Shaping a minibinder against a Vibrio 4,5-dioxygenase

A glutamine sits midway along an extended loop of our target, a 4,5-dioxygenase from Vibrio, with an amide that can both donate and accept hydrogen bonds. Around it lie charged loop residues, a helix and a cluster of histidines. We follow an 87-residue minibinder as it is mutated against this surface. All structures and binding effects here are computed, so however plausible, they are predictions and not measurements.

Target sequence: MPSFTPQLPIAYGNHQEAISSPRLKGWHAHIYFNDLTEQTAQRVINDIALEITDLRQGQLHRKLVGPHPCWSCQLYFKPHLLSDVVTWLTFNRKGLTILFHPISGNDLLDHKDRVFWMGDVKALNLENL

Starting binder: RFRLRFGGNPRSDARRFINVLMNENYPGLSDDSPESRERLRREFEEAFRRALRREGRSSEESRELLEIFREVFAEELDAYFDEEGYR

That glutamine is target Q59, and at the outset it meets binder N19, M22 and N23 from helix 1, and E76 and Y80 from helix 3. The binder's tail, ending in Y86 and R87, reaches the histidines. Each step mutates the parent sequence, meaning the best binder so far, and is judged against it.

The first step is P27→N/A79→F, and the predicted interface is more stable. In helix 3, A79 had no lasting contact, whereas the phenylalanine lies against target R56, Q57, G58, Q74 and Y76. Loop position 27 lets go of target E38 and R62, and the binder shifts, bringing its S12 and R15 to target D54. Filling an unused surface with a ring is the likely benefit, though the two mutations are not tested apart. Both carry forward.

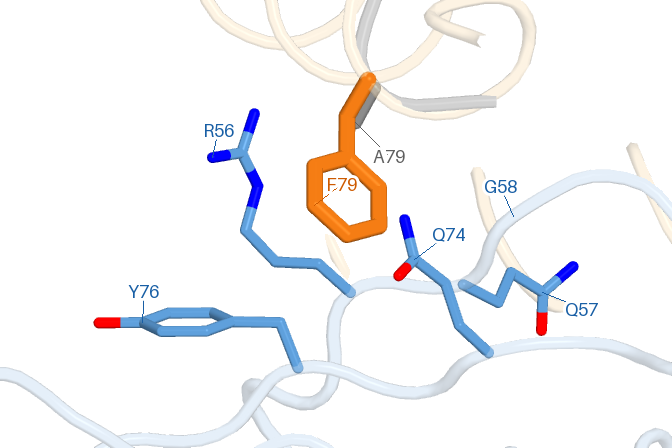
A79→F with the old binder laid onto the new pose, showing the old side chain in gray, the new one in orange, and target R56, Q57, G58, Q74 and Y76 in blue. In every panel, a dashed line is a polar contact in that particular model; the text goes by what most predictions agree on, which may be fewer bonds.

Predicted binding by the N23→Y/E83→S variant trails that of the parent sequence. The tyrosine in helix 1 reaches target L50 but gives up the hydrogen bond from N23 to target Q57. In the tail, serine only grazes target V65, where E83 had rested on target H61 and formed a salt bridge with K63. Either loss could account for the decline.

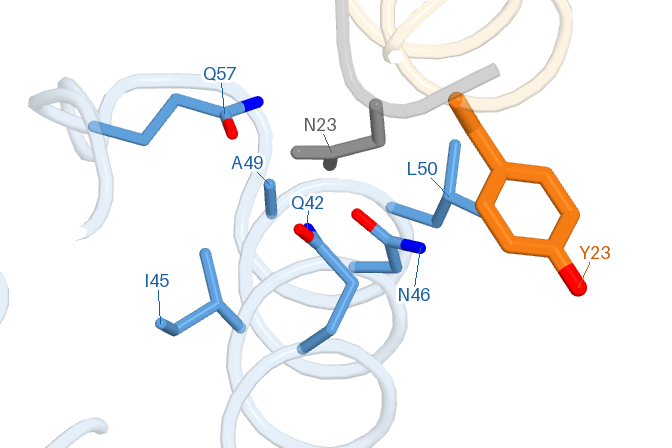
N23→Y beside target N46, A49, L50 and Q57.

After S12→H/R87→H, modelled binding is tentatively reduced. In helix 1, position 12 trades its hydrogen bond to target D54 for simple contact. At the tail's end, histidine keeps backbone hydrogen bonds to target H68, H101 and H111, but loses the one to H30 and the salt bridge to D107. A shorter, mostly neutral side chain is probably a poorer partner for that aspartate.

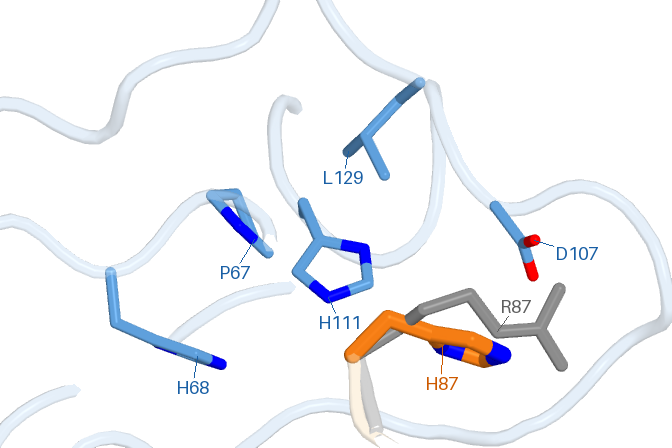
R87→H among target H68, D107, H111 and L129.

Following Y26→W/F81→L, computed affinity decreases relative to the parent sequence. The tryptophan in helix 1 still meets target Q42 but no longer L60, so its extra bulk brings no new partner. Leucine in helix 3 brushes target Q59 just as phenylalanine did. The cost cannot be assigned to either mutation alone.

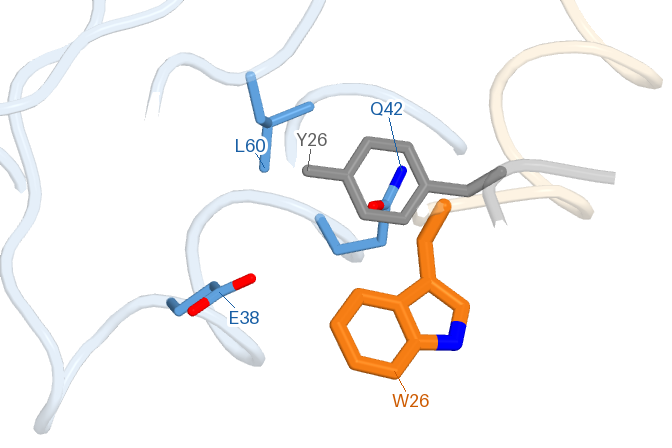
Y26→W near target E38, Q42 and L60.

Swap in L29→E/Y86→V and the design is expected to be a much weaker binder. Loop position 29 skims target Q59 either way. Binder Y86, however, was nestled among target H30, H61, V65 and H68, hydrogen bonding to the strand from S72 to Q74. Valine stays by H61, V65 and H68 but cannot reach that strand, which probably explains most of the drop.

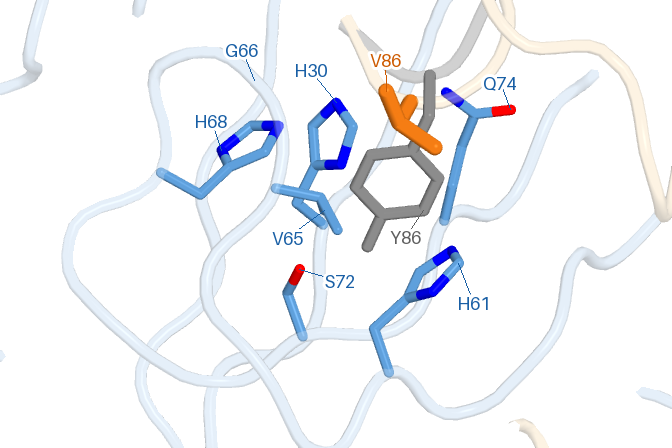
Y86→V with target H30, H61, V65, H68, S72 and Q74.

With F81→Q, the predicted interface is far less stable, and the binder can no longer be placed reliably. F81 made only glancing contact with target Q59, so the contacts do not explain this. Perhaps its hydrophobic ring supports the binder's own structure around helix 3, which would also fit the milder decline in the variant carrying leucine there.

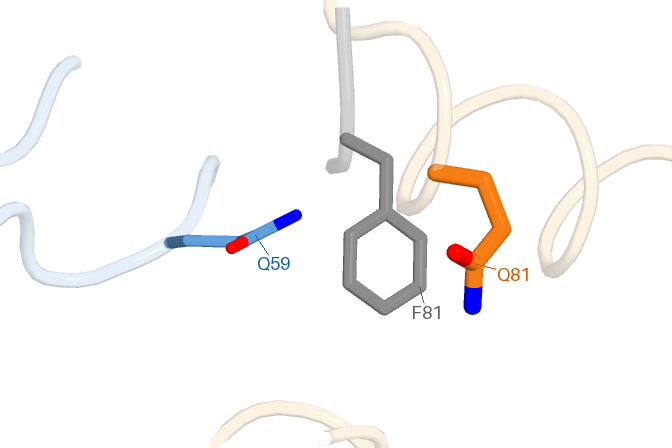
F81→Q next to target Q59.

Modelled binding by the F79→D variant falls far behind that of the parent sequence. No dependable bound arrangement emerges. The ring had covered target R56 through G58, along with Q74 and Y76. Aspartate is small and costly to strip of water, and the nearby positive charge of target R56 apparently cannot compensate.

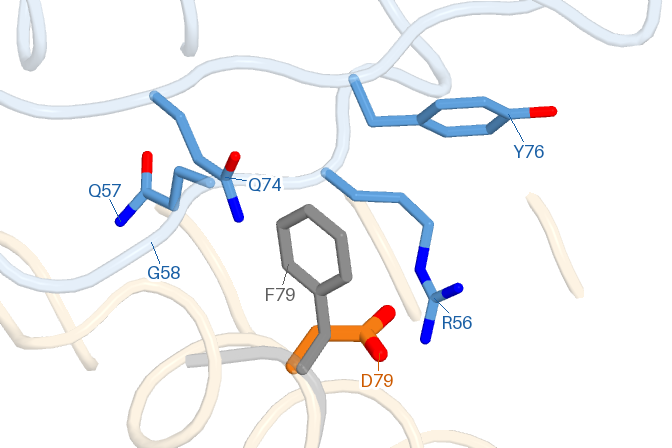
F79→D laid onto the parent's pose, with target R56, Q57, G58, Q74 and Y76.

After F79→D/Y80→S, predicted binding is sharply reduced, and the binder's placement is again uncertain. This pair also removes the neighboring ring in helix 3, which lay over target G58 and Q59 while its backbone hydrogen bonded to that of Q59. Since F79→D is so damaging alone, we learn little about the serine.

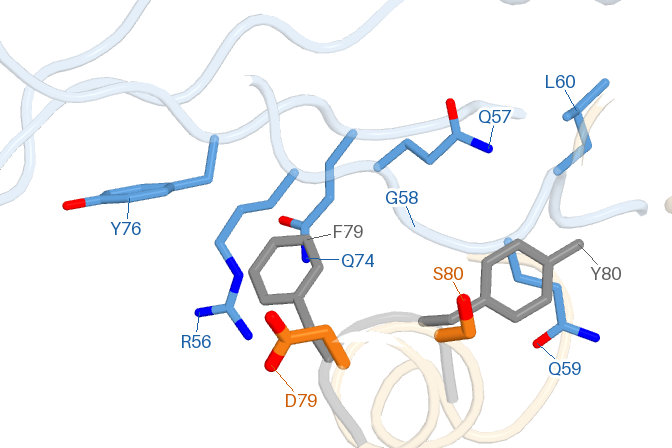
F79→D/Y80→S laid onto the parent's pose, with target R56 through L60, Q74 and Y76.

Following Y80→T/Y86→F, computed affinity decreases steeply, with no trustworthy complex to inspect. Phenylalanine keeps the tail's ring but lacks the hydroxyl that can hydrogen bond to the target strand around S72. Threonine removes the ring over target G58 and Q59, and is generally less comfortable in a helix. Either or both could be responsible.

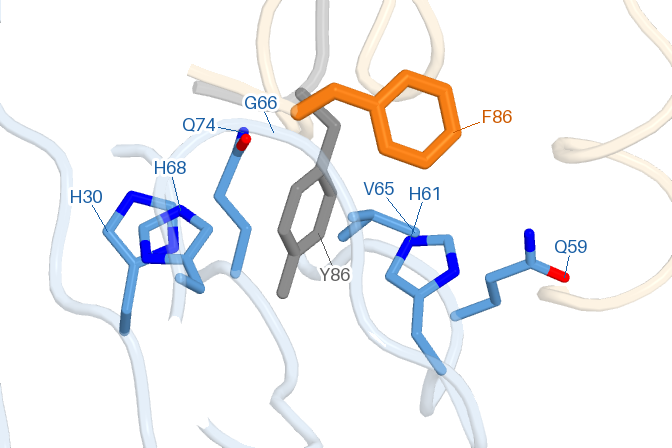
Y86→F with target H30, H61, V65, H68 and Q74.

Swap in G8→S and the design is predicted to bind much like the parent sequence. Neither residue at this loop position has a persistent contact with the target, so the added hydroxyl seems to have nothing to do there. Glycine stays.

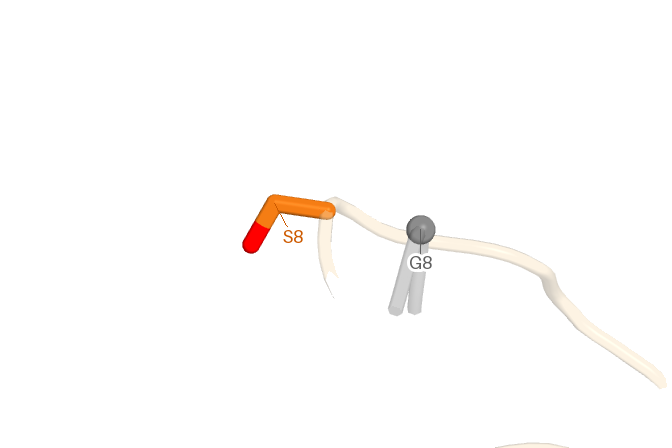
G8→S, with no target residue close enough to be drawn.

The modelled interface after F2→Y/R15→W is far less stable. Loop position 2 loses its contact with target L50. In helix 1, tryptophan spreads over target T53, D54 and L55, but cannot replace the salt bridge from R15 to D54. Broader contact and relief from the like charge of target R56 apparently do not offset the losses from this pair.

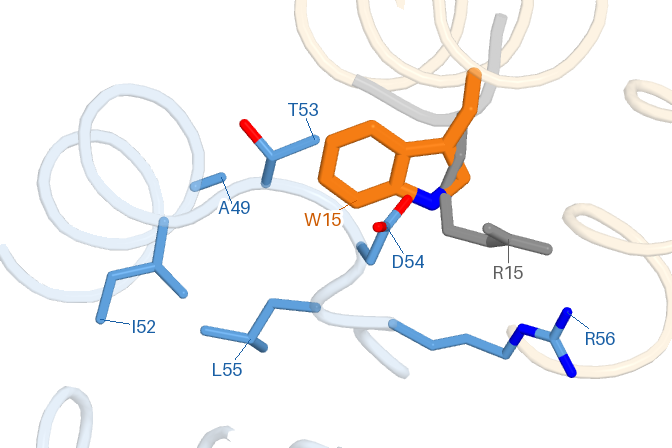
R15→W against target T53, D54, L55 and R56.

Predicted binding by the N23→S variant resembles that of the parent sequence, which is retained. Serine still touches target N46 but drops the hydrogen bond to Q57, while binder N19 picks one up with the backbone of target T53. The Q57 bond therefore looks dispensable, suggesting that the earlier N23→Y/E83→S decline owed more to tyrosine's bulk or the loss of E83.

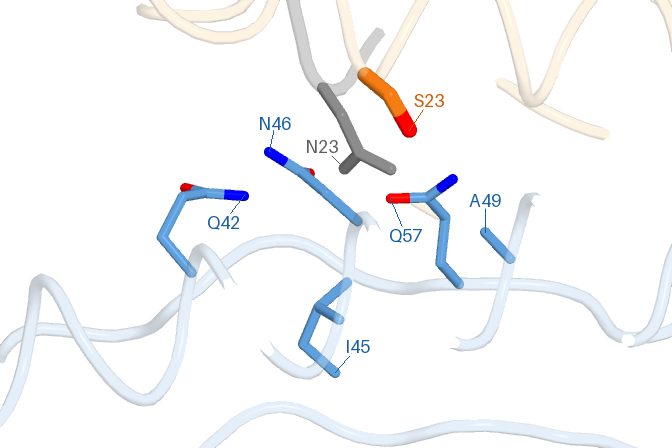
N23→S beside target Q42, N46, A49 and Q57.

After S30→D/Y86→N, computed binding is tentatively reduced. Loop position 30 makes no regular contact before or after. Asparagine in the tail hydrogen bonds to target H61 but, like valine, leaves target H30 and the S72 to Q74 strand unattended. Polarity without tyrosine's reach seems insufficient.

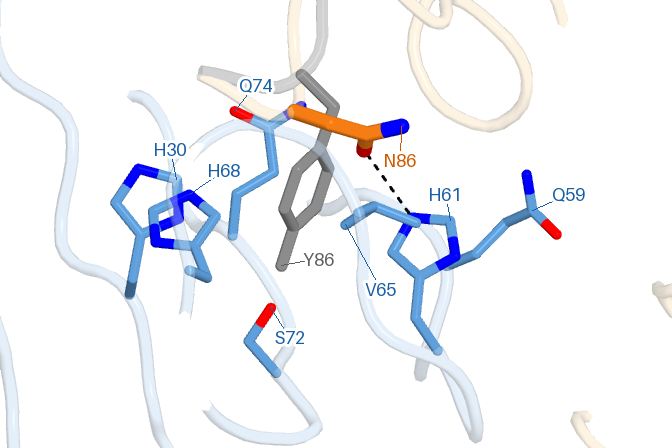
Y86→N with target H30, H61, V65, H68, S72 and Q74.

Following N23→M/F79→R, expected affinity decreases greatly, and the binding geometry becomes unreliable. Methionine cannot make asparagine's hydrogen bond to target Q57, although the serine variant managed without it. Suspicion falls more on the arginine, which replaces the ring with a positive charge near target R56, but it is not tested alone.

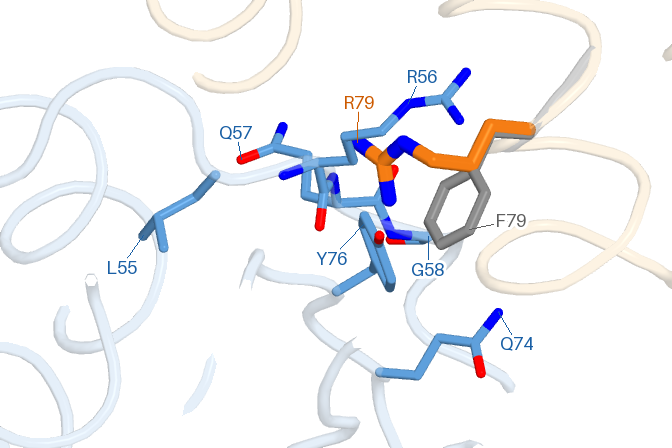
F79→R laid onto the parent's pose, with target R56, Q57, G58, Q74 and Y76.

Swap in R16→K/Y26→N, both in helix 1, and predicted binding ends up about where it was. Lysine keeps the contact with target T53 but loses the hydrogen bond to the backbone of L50. Asparagine stays by target Q42 and exchanges contact with L60 for a hydrogen bond to N46. These trades appear to balance, and neither mutation is kept.

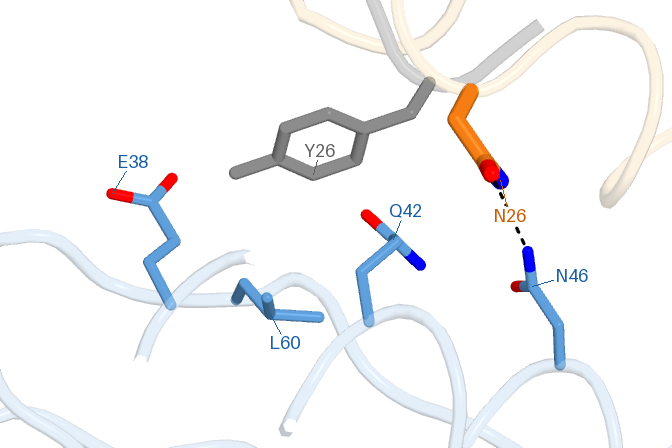
Y26→N near target E38, Q42, N46 and L60.

With S30→A, the computed interface is more stable. Serine had no settled contact, but the alanine's backbone hydrogen bonds to target Q59, as does that of binder G28. Binder V20 gains contact with target A49, and binder N27 replaces Y26 against target Q42. Since a methyl group makes no hydrogen bonds, alanine probably acts by favoring a loop shape that presents its backbone to the glutamine. It joins the parent sequence.

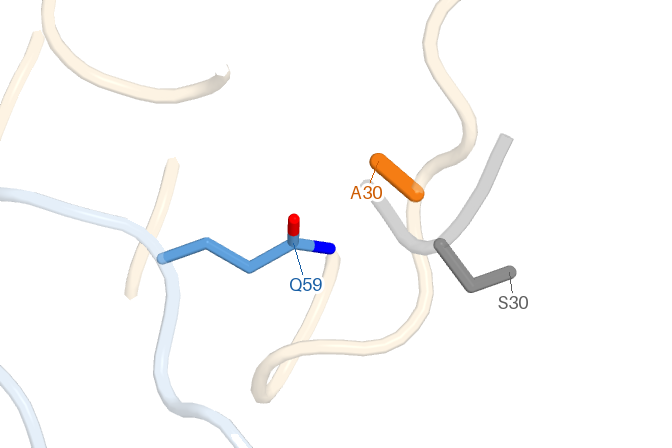
S30→A next to target Q59.

Modelled binding by the F79→D/E83→S variant lags far behind this new parent sequence, and no convincing docked position is found. The pair removes both the helix 3 ring and the tail's salt bridge to target K63. The aspartate could be enough to explain this, given its earlier effect alone.

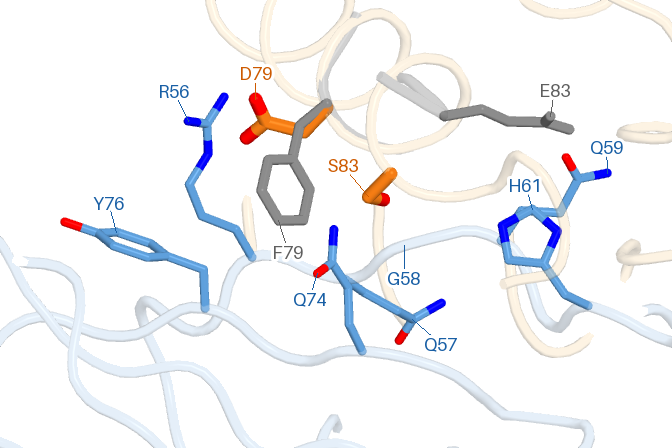
F79→D/E83→S laid onto the parent's pose, with target R56 through Q59, H61, Q74 and Y76.

After L21→Y/L29→D, predicted binding is tentatively improved. Position 21 in helix 1 has no sustained target contact with either side chain. In the loop, L29 only skirted target Q59 and R62, whereas aspartate forms a salt bridge with R62. That charge pairing is the visible explanation, though the tyrosine could contribute indirectly. Both mutations carry forward.

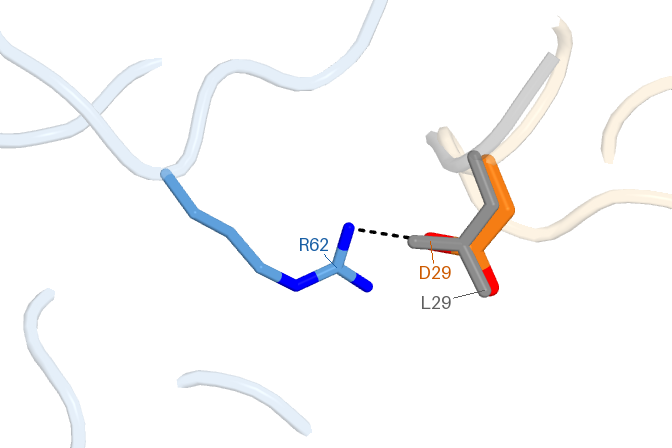
L29→D next to target R62.

Following F79→W, computed affinity decreases relative to the parent sequence. Tryptophan covers the same target residues as phenylalanine, but binder N19 loses contact with target Q57, and binder E75 loses its backbone hydrogen bond to target R56. The larger ring may nudge its neighbors out of place. Phenylalanine stays.

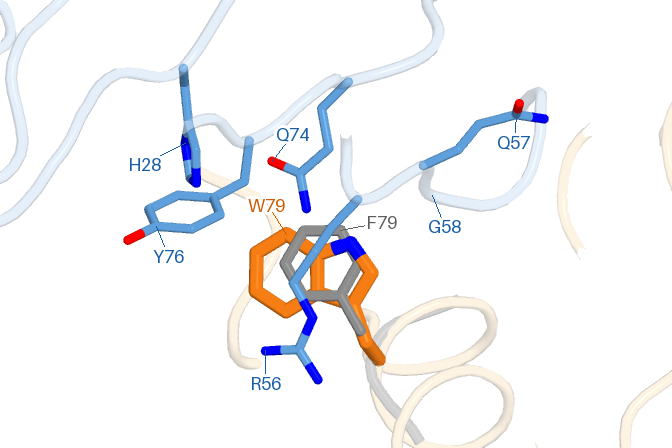
F79→W against target H28, R56, Q57, G58, Q74 and Y76.

The best design overall carries L21→Y/P27→N/L29→D/S30→A/A79→F. Its interface is modelled with confidence, and it is predicted to bind far better than the starting binder.

Final binder: RFRLRFGGNPRSDARRFINVYMNENYNGDADDSPESRERLRREFEEAFRRALRREGRSSEESRELLEIFREVFAEELDFYFDEEGYR

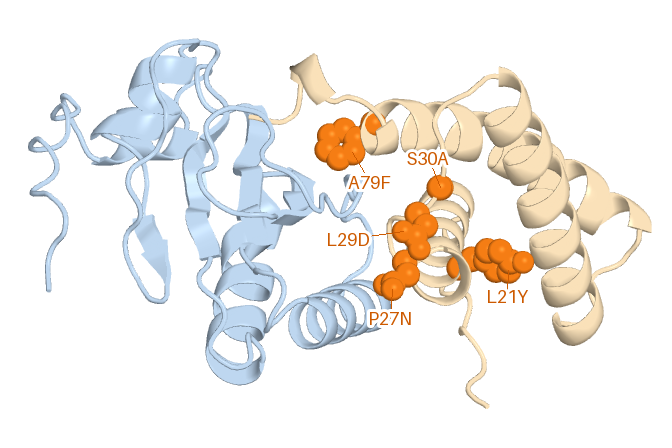
The whole final complex, with the target in pale blue, the binder in pale orange and side chains that differ from the start as orange spheres.

For this target, the predictions favor aromatic anchors of particular sizes. Binder position 79 does best with phenylalanine, lying between the target's R56 to G58 loop segment and Q74 and Y76. Tryptophan fares worse, and every variant with a charge there fares far worse. Position 86 appears to need tyrosine, with its ring among the target's histidines and its hydroxyl reaching the S72 to Q74 strand, although its replacements all came with a second mutation. Binder F81 is worth keeping despite its modest contact, and so, on less direct evidence, is Y80.

Around these anchors, the predictions favor complementary charges: binder D29 with target R62, E83 with target K63, R15 with target D54, and R87 with target D107, each supported only by paired mutations. They also favor alanine at binder position 30, in a loop that offers its backbone to target Q59. Binder positions 8, 16, 23 and 26 tolerate some polar substitutions without gain. The changes to avoid are replacing the aromatic residues of helix 3 and the tail with small or charged ones, giving up salt bridges, and adding bulk where a ring already fits.